Biochemist: What surface does the nanobody cover on this DUF721 domain-containing protein from a Gammaproteobacteria bacterium? Here are the sequences.

Target: MKKISSFLPKHVINKQDLLTHINTQLNHILEDKLKTKVTITSIKDNILIVFCEDSSVATLMRFEKHRYLKLLNQNSRIKILDMKICI

Starting nanobody: QVQLQESGGGLVQAGGSLRLSCAASGSDFRYFYFGWYRQAPGKEREQVAGIRSDGTTYYADSVKGRFTISRDNDTVYLQMNSLKPEDTAVYYCAAFDYRLVGSGSALLYWGQGTQVTVSS

The two are predicted to dock like this:
């Protein structure tokens, strides 16, 4: 089953507006020491590609991944299935 | 050196309860985040619950309402109620020192695991 058109309507959604929206949501839920150190750079197949400043930030993001996914999905216009944490 | 030691696993019938414990040693744990993870045969390890140094908790949807994570400084507990055969897995305690965020590198510590088997 493709969770599909309800997440990404068949008309082109401006991908930059979507990324800006989701990055804003993430920034609201991150602890202060993380706010400049984590960025969502793209979305592929409803999976967020998330870049972290360094390994310590990535370790925290991997540890807290499911919590962040839950919080993001509470107000998301699309269903976010996962995060891929990159450095 | 941080060490995590799980205990409390075992065999239990469906609908039963178990309480897992994780004893942490080798550091000042006041600023640590802790979590419980599980891994069933042939599946990837998944987080079932987490607790932050300020007491904030997280639960996977599959266990919410049935499992409760709690901590007493350097000991972390997972109370597992209304157990189902699907909860059968090796359960691991994990910990991370939040003070190290932003320092360039930090380790996620793991215990050795404890087996939980839920029979129908």
């Amino acid at each position: 089953m493709k969770k599909i058109s309800s997440f990404l309507p068949k008309h082109v959604i401006n991908k930059q507006d979507l990324l800006t929206h989701i990055n804003t949501q993430l920034n609201h839920i991150l602890e202060d020491k993380l706010k400049t150190k984590v960025t969502i750079t793209s979305i592929k197949d409803n999976i967020l590609i998330v870049f972290c400043e360094d390994s310590s930030v990535a370790t925290l993001m991997r540890f807290e991944k499911h919590r962040y996914l839950k919080l993001l999905n509470q107000n998301s216009r699309i269903k976010i299935l996962d995060m891929k944490i990159c450095i | 050196q941080v060490q995590l030691q799980e205990s409390g696993g075992g065999l239990v019938q469906a609908g039963g309860s178990l309480r897992l414990s994780c004893a942490a040693s080798g550091s000042d744990f006041r600023y640590f985040y802790f979590g419980w993870y599980r891994q069933a045969p042939g599946k990837e390890r998944e987080q079932v619950a987490g607790i932050r140094s300020d007491g904030t908790t997280y639960y996977a949807d599959s266990v919410k309402g049935r499992f409760t994570i709690s901590r007493d400084n350097d000991t972390v507990y997972l109370q597992m109620n209304s157990l189902k055969p699907e909860d059968t897995a090796v359960y691991y305690c994990a910990a991370f020192d939040y003070r190290l965020v932003g320092s360039g590198s930090a380790l996620l510590y793991w215990g050795q695991g404890t087996q939980v088997t839920v029979s129908s």

Structural biologist: A mostly helical patch, with the target's Leu60 and Phe63 amid polar and charged residues. Numbering runs sequentially along each chain, without an antibody scheme. Every structure and every shift in binding here is computed, and none is verified by measurement.

Biochemist: Take p.Ala95Pro with p.Gly104Ile, both in CDR3.

Structural biologist: Ala95 grazes the target's Phe63, and Gly104's backbone hydrogen-bonds to the target's Asp54. Predicted affinity is far lower, and no reliable pose emerges. Either replacement could restrict the backbone shapes CDR3 needs.

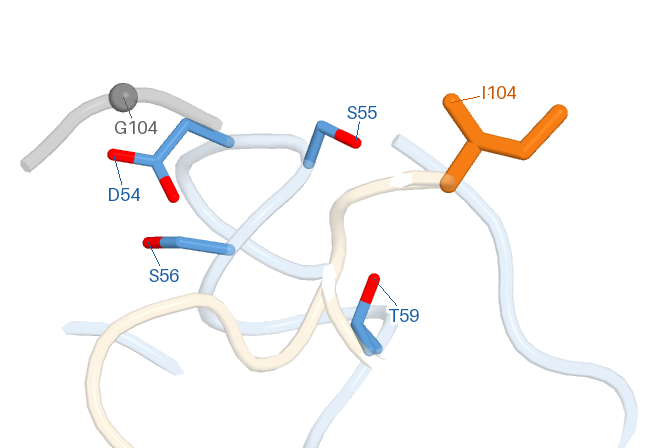
Binder replacement p.Gly104Ile overlaid on the parent's pose near target Asp54 and Ser56, with the old residue gray, the new orange and the target blue. Each close-up shows one of several predicted models, with close polar atoms joined by dashes; a bond that most other predictions lack is treated as absent in the text.

Biochemist: What about p.Arg52Phe, p.Val101Ile and p.Ser105Arg?

Structural biologist: Arg52, in CDR2, forms a salt bridge with target Glu31. In CDR3, Val101 lies against target Lys33, Leu34 and Leu60, while Ser105 skims Ser55 and Ser56. This mutant is a much poorer predicted binder, with no dependable placement. Lost charge pairing or added bulk could be responsible.

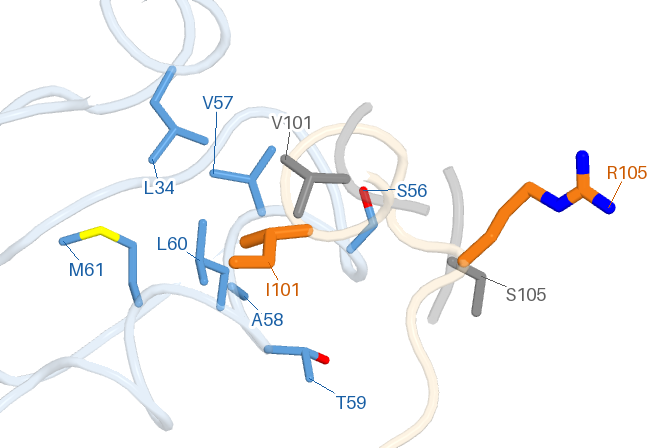
Binder replacements p.Val101Ile and p.Ser105Arg overlaid on the parent's pose near target Leu34, Ser56 and Leu60.

Biochemist: And p.Gly35Met, p.Tyr59His and p.Ala106Tyr?

Structural biologist: Gly35 in CDR1 and Tyr59 in CDR2 hardly reach the target's Phe63 and Lys70, respectively; Ala106 in CDR3 rests on its Ser56. The mutant is more likely to bind, by the model, and becomes the parent. Met35 meets Phe63, His59 has no lasting contact, and Tyr106 covers target Ser55, Ser56 and Thr59, hydrogen-bonding to the threonine. Binder Arg52 gains a salt bridge to target Glu64, while binder Tyr37 loses Phe63. Fuller packing may help, but credit cannot be divided.

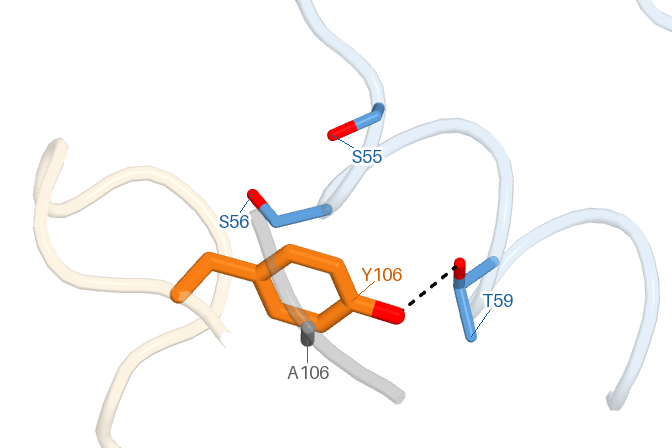
Binder replacement p.Ala106Tyr beside target Ser55, Ser56 and Thr59.

Biochemist: What does p.Tyr58Asp do?

Structural biologist: This CDR2 tyrosine, originally against target His66 and Arg67, has no steady partner in the parent. Predicted affinity is higher, so Asp58 is kept. It hydrogen-bonds to His66, as the binder's framework Asp61 now does too. A short, acidic side chain probably suits this basic edge.

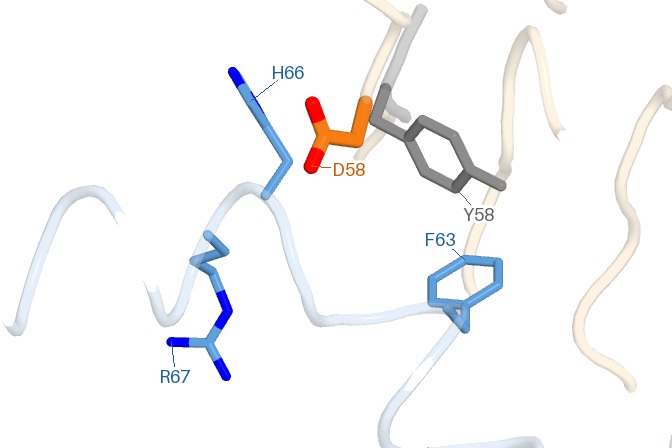
Binder replacement p.Tyr58Asp near target Phe63, His66 and Arg67.

Biochemist: How about p.Phe96Tyr, p.Gly102Leu and p.Tyr106Ser, all in CDR3?

Structural biologist: Phe96 sits against target Thr59, Leu60 and Phe63, Gly102's backbone bonds to Ser56, and Tyr106 spans Ser55, Ser56 and Thr59. The combination is predicted to diminish binding greatly, and its pose is uncertain. Burying a hydroxyl at 96 or crowding the loop at 102 might be costly.

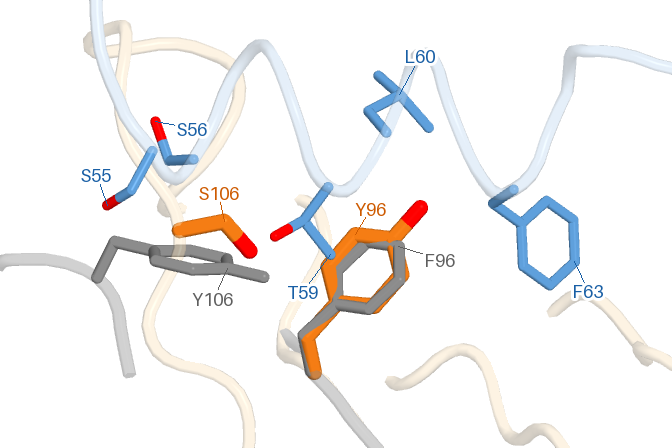
Binder replacements p.Tyr106Ser and p.Phe96Tyr overlaid on the parent's pose near target Ser56, Thr59, Leu60 and Phe63.

Biochemist: And p.Phe96Leu with p.Gly102Ser?

Structural biologist: Again, these alter the ring against target Leu60 and Phe63 and the glycine bonded to Ser56. By the model, the mutant is far less likely to bind. It has no credible pose; reduced hydrophobic coverage or a less flexible loop could explain that.

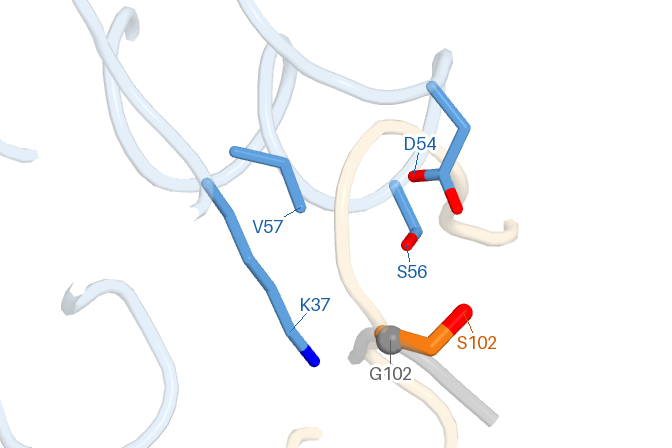
Binder replacement p.Gly102Ser overlaid on the parent's pose near target Lys37, Asp54 and Ser56.

Biochemist: What of p.Phe34Tyr, p.Arg99Asp and p.Tyr106Gln?

Structural biologist: Phe34 in CDR1 brushes target Phe63, Arg99 in CDR3 brushes target Lys33, and Tyr106 hydrogen-bonds to target Thr59. Predicted affinity is much lower. Without a trustworthy complex, contacts cannot identify the cause.

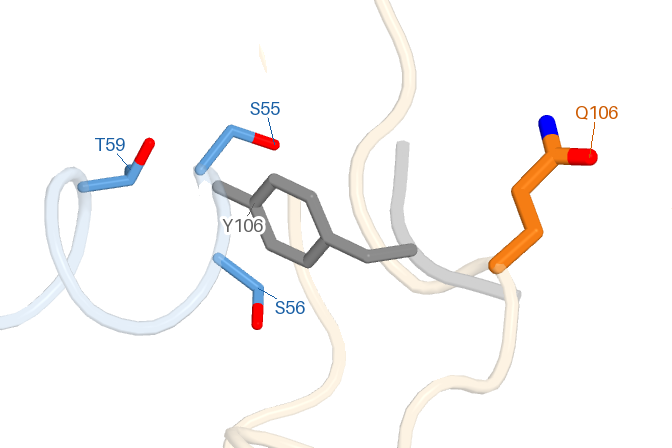
Binder replacement p.Tyr106Gln beside target Ser55, Ser56 and Thr59.

Biochemist: Suppose p.Phe96Leu comes alone.

Structural biologist: That removes the ring lying across target Thr59, Leu60 and Phe63, and gives a far poorer predicted binder. Leu96 only skims Thr59 and Leu60 and misses Phe63, while binder Asp61 loses its bond to target His66. Hydrophobicity alone seems insufficient; the ring's reach probably matters.

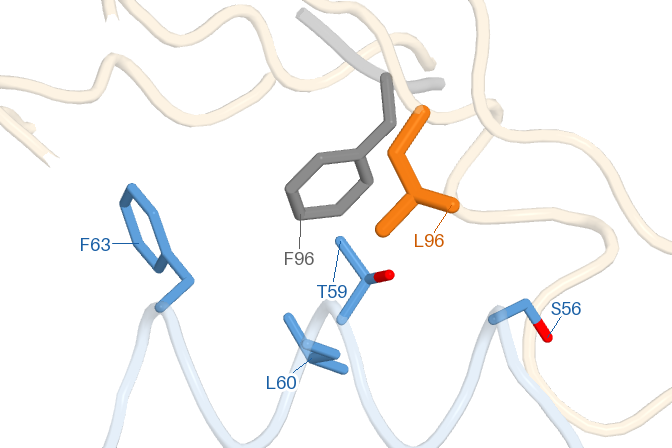
Binder replacement p.Phe96Leu facing target Thr59, Leu60 and Phe63.

Biochemist: Consider p.Tyr33Leu, p.Phe34Tyr and p.Tyr98Gln.

Structural biologist: CDR1's Tyr33 covers target Leu60 and Phe63, with Phe34 marginally involved. CDR3's Tyr98 contacts target Glu31, Lys33 and Leu60. The model makes binding much less likely and offers no convincing arrangement. Removing aromatic cover from Leu60 is a plausible reason.

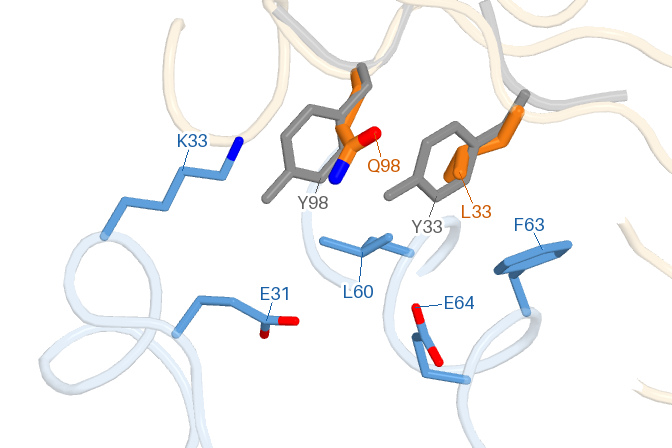
Binder replacements p.Tyr98Gln and p.Tyr33Leu near target Glu31, Lys33, Leu60 and Phe63.

Biochemist: And p.Gly102Ser by itself?

Structural biologist: The glycine's contact is its backbone bond to target Ser56. Predicted affinity is far lower. Ser102 keeps that bond, adds one to the backbone of target Lys33 and touches Lys37, but the pose shifts. Binder Asp58 loses its bond to His66, and Tyr106 its bond to Thr59 and its contact with Ser56. Local gains apparently come at the expense of the wider fit.

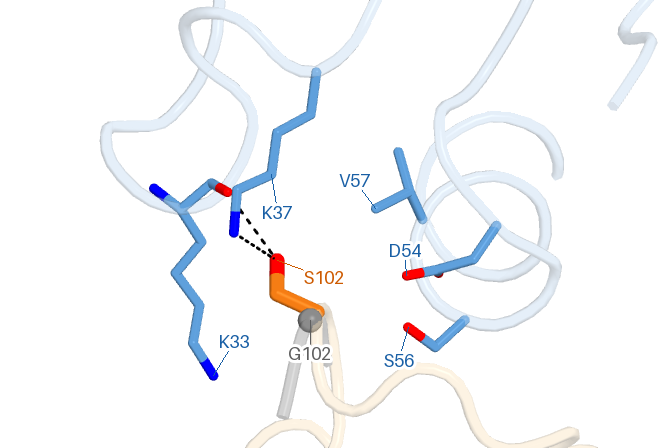
Binder replacement p.Gly102Ser near target Lys33, Lys37 and Ser56.

Biochemist: What about p.Gly102Ser together with p.Tyr106Ala?

Structural biologist: In the parent, both residues touch target Ser56, and the tyrosine also reaches Ser55 and Thr59. The pair is predicted to boost binding, and this mutant becomes the parent. Ser102 contacts target Lys33 and bonds through its backbone to Lys37, while the backbones of binder Gly104, Ser105 and Ala106 bond to Ser56. Binder Asp61 gains a salt bridge to target Lys70, though Tyr98 lets go of Lys33. Only position 106 differs from the previous mutant, so Ser102 seems to need the room alanine leaves for the loop to settle.

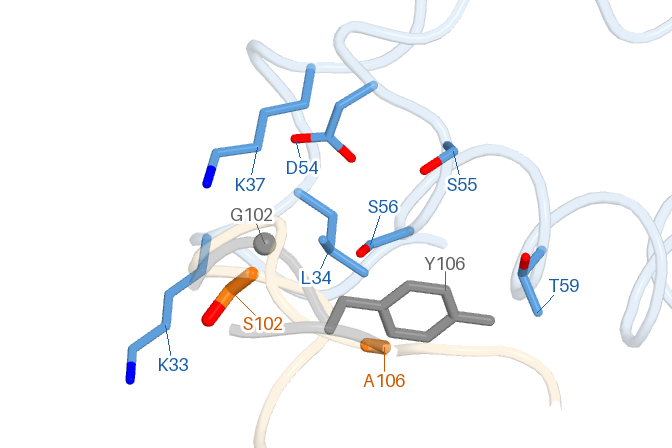
Binder replacements p.Gly102Ser and p.Tyr106Ala near target Lys33, Lys37, Ser56 and Thr59.

Biochemist: How do p.Tyr33Ile, p.Arg52His and p.Asp58Leu fare?

Structural biologist: Tyr33 lies on target Leu60 and Phe63, Arg52 touches Phe63 and pairs with Glu64, and Asp58 bonds to His66. This is a much poorer predicted binder. In its shifted pose, Ile33 and His52 contact just Phe63, and Leu58 meets target Arg62 and Phe63. Losing the polar anchors may let the binder slide.

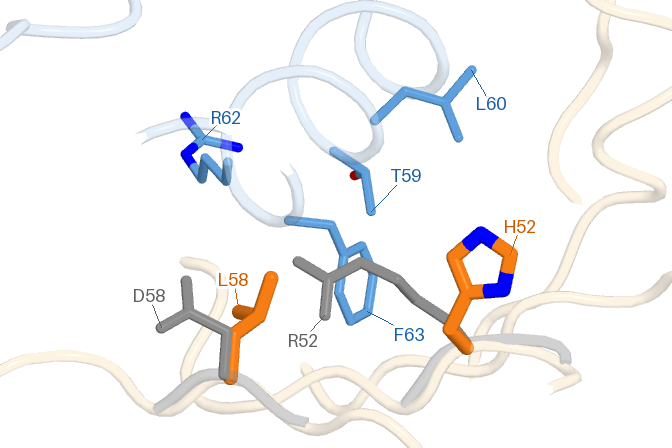
Binder replacements p.Asp58Leu and p.Arg52His near target Arg62 and Phe63, with the parent overlaid on the mutant's pose.

Biochemist: And p.Met35Gly with p.Arg52Leu?

Structural biologist: Both original side chains press against target Phe63, and Arg52 supplies the salt bridge to Glu64. These replacements are predicted to diminish binding sharply, leaving the docking unresolved. They presumably sacrifice both packing and charge pairing.

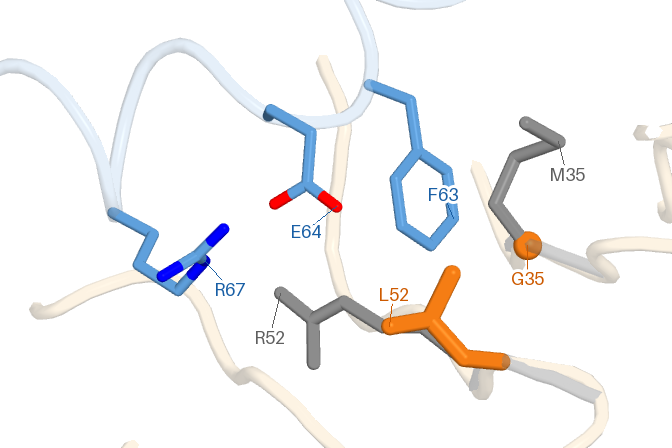
Binder replacements p.Arg52Leu and p.Met35Gly overlaid on the parent's pose near target Phe63, Glu64 and Arg67.

Biochemist: Take p.Phe96Thr, p.Ser102Arg and p.Ser105Leu.

Structural biologist: Phe96 covers target Thr59, Leu60 and Phe63; Ser102 engages Lys33 and Lys37; Ser105's backbone bonds to Ser56. The mutant is far less likely to bind, by the model, and cannot be placed with confidence. Losing the ring may suffice, and arginine beside lysines could add repulsion.

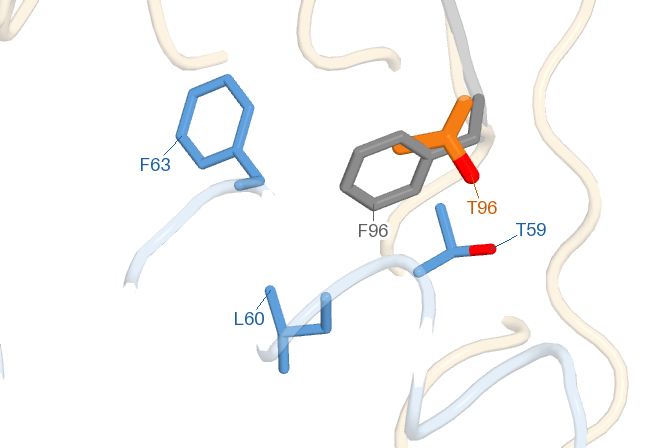
Binder replacement p.Phe96Thr overlaid on the parent's pose near target Thr59, Leu60 and Phe63.

Biochemist: What happens with p.Phe34Met?

Structural biologist: Binder Phe34 makes only glancing contact with target Phe63. Predicted affinity is much lower. Met34 is equally peripheral, yet binder Asp58 and Asp61 lose their bonds to target His66. Direct contacts don't explain this; the ring may support the nanobody's own fold.

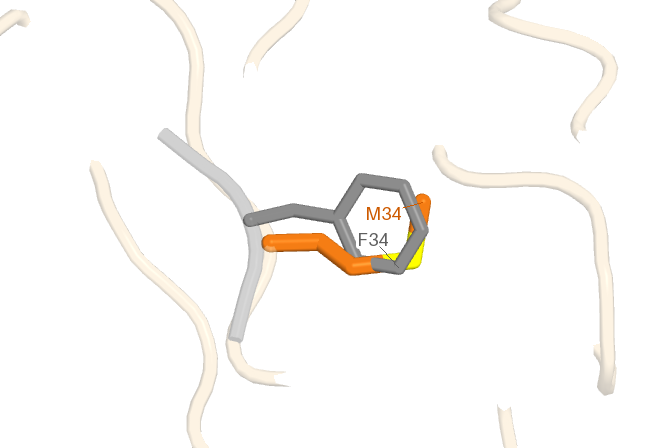
Binder replacement p.Phe34Met, with no target residue close enough to draw.

Biochemist: And p.Tyr98Phe with p.Val101Leu?

Structural biologist: Tyr98 hydrogen-bonds to target Glu31 and leans on Leu60, while Val101 nestles against target Val57 and Leu60. The result is a far poorer predicted binder with no settled pose. The missing hydroxyl or the longer leucine could be at fault.

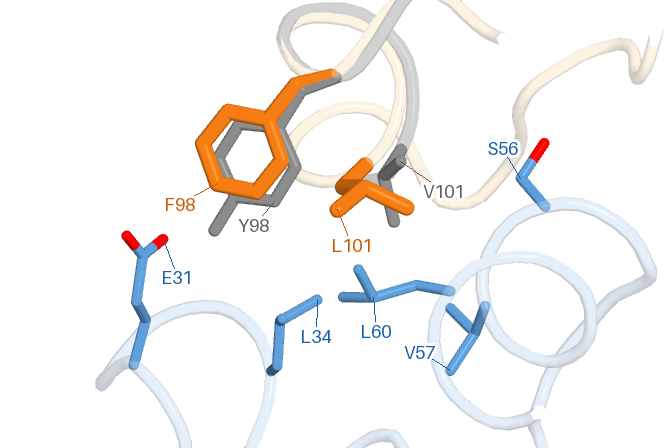
Binder replacements p.Val101Leu and p.Tyr98Phe overlaid on the parent's pose near target Glu31, Val57 and Leu60.

Biochemist: Which design comes out best overall?

Structural biologist: The current parent, carrying p.Gly35Met, p.Tyr58Asp, p.Tyr59His and p.Gly102Ser, with position 106 back to alanine. Its predicted affinity is far higher than the starting nanobody's, and its interface is modelled confidently.

Final nanobody: QVQLQESGGGLVQAGGSLRLSCAASGSDFRYFYFMWYRQAPGKEREQVAGIRSDGTTDHADSVKGRFTISRDNDTVYLQMNSLKPEDTAVYYCAAFDYRLVSSGSALLYWGQGTQVTVSS

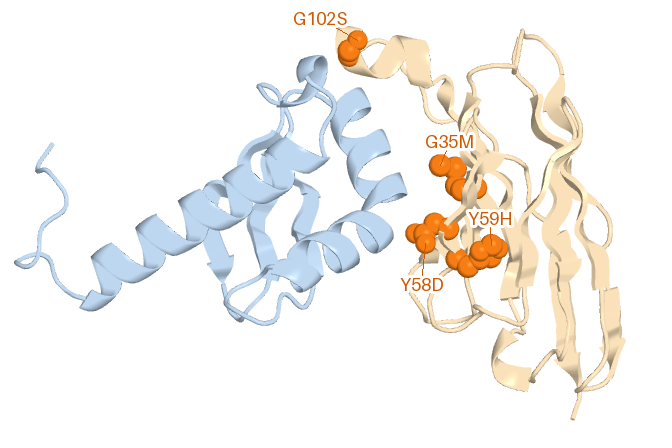
The final complex, target pale blue and binder pale orange, with side chains that differ from the start as orange spheres.

Biochemist: So what does this target want from a binder?

Structural biologist: The predictions favor hydrophobic cover over the target's Leu60 and Phe63: phenylalanine at binder position 96, supported by Tyr33, Met35, Tyr98 and Val101. Around that, they favor polar partners: binder Asp58 and Asp61 for target His66, Asp61 for Lys70, Arg52 for Glu64, and Tyr98 for Glu31. Small residues at binder positions 102 and 104 to 106 appear to let the loop's backbone bond to target Lys37 and Ser56.

The clearest things to avoid are leucine at 96, methionine at 34, and Ser102 alongside Tyr106. The predictions also disfavor mutants that replace Tyr33, Arg52, Tyr98 or Val101, but those replacements always come with others, so their individual importance is less certain.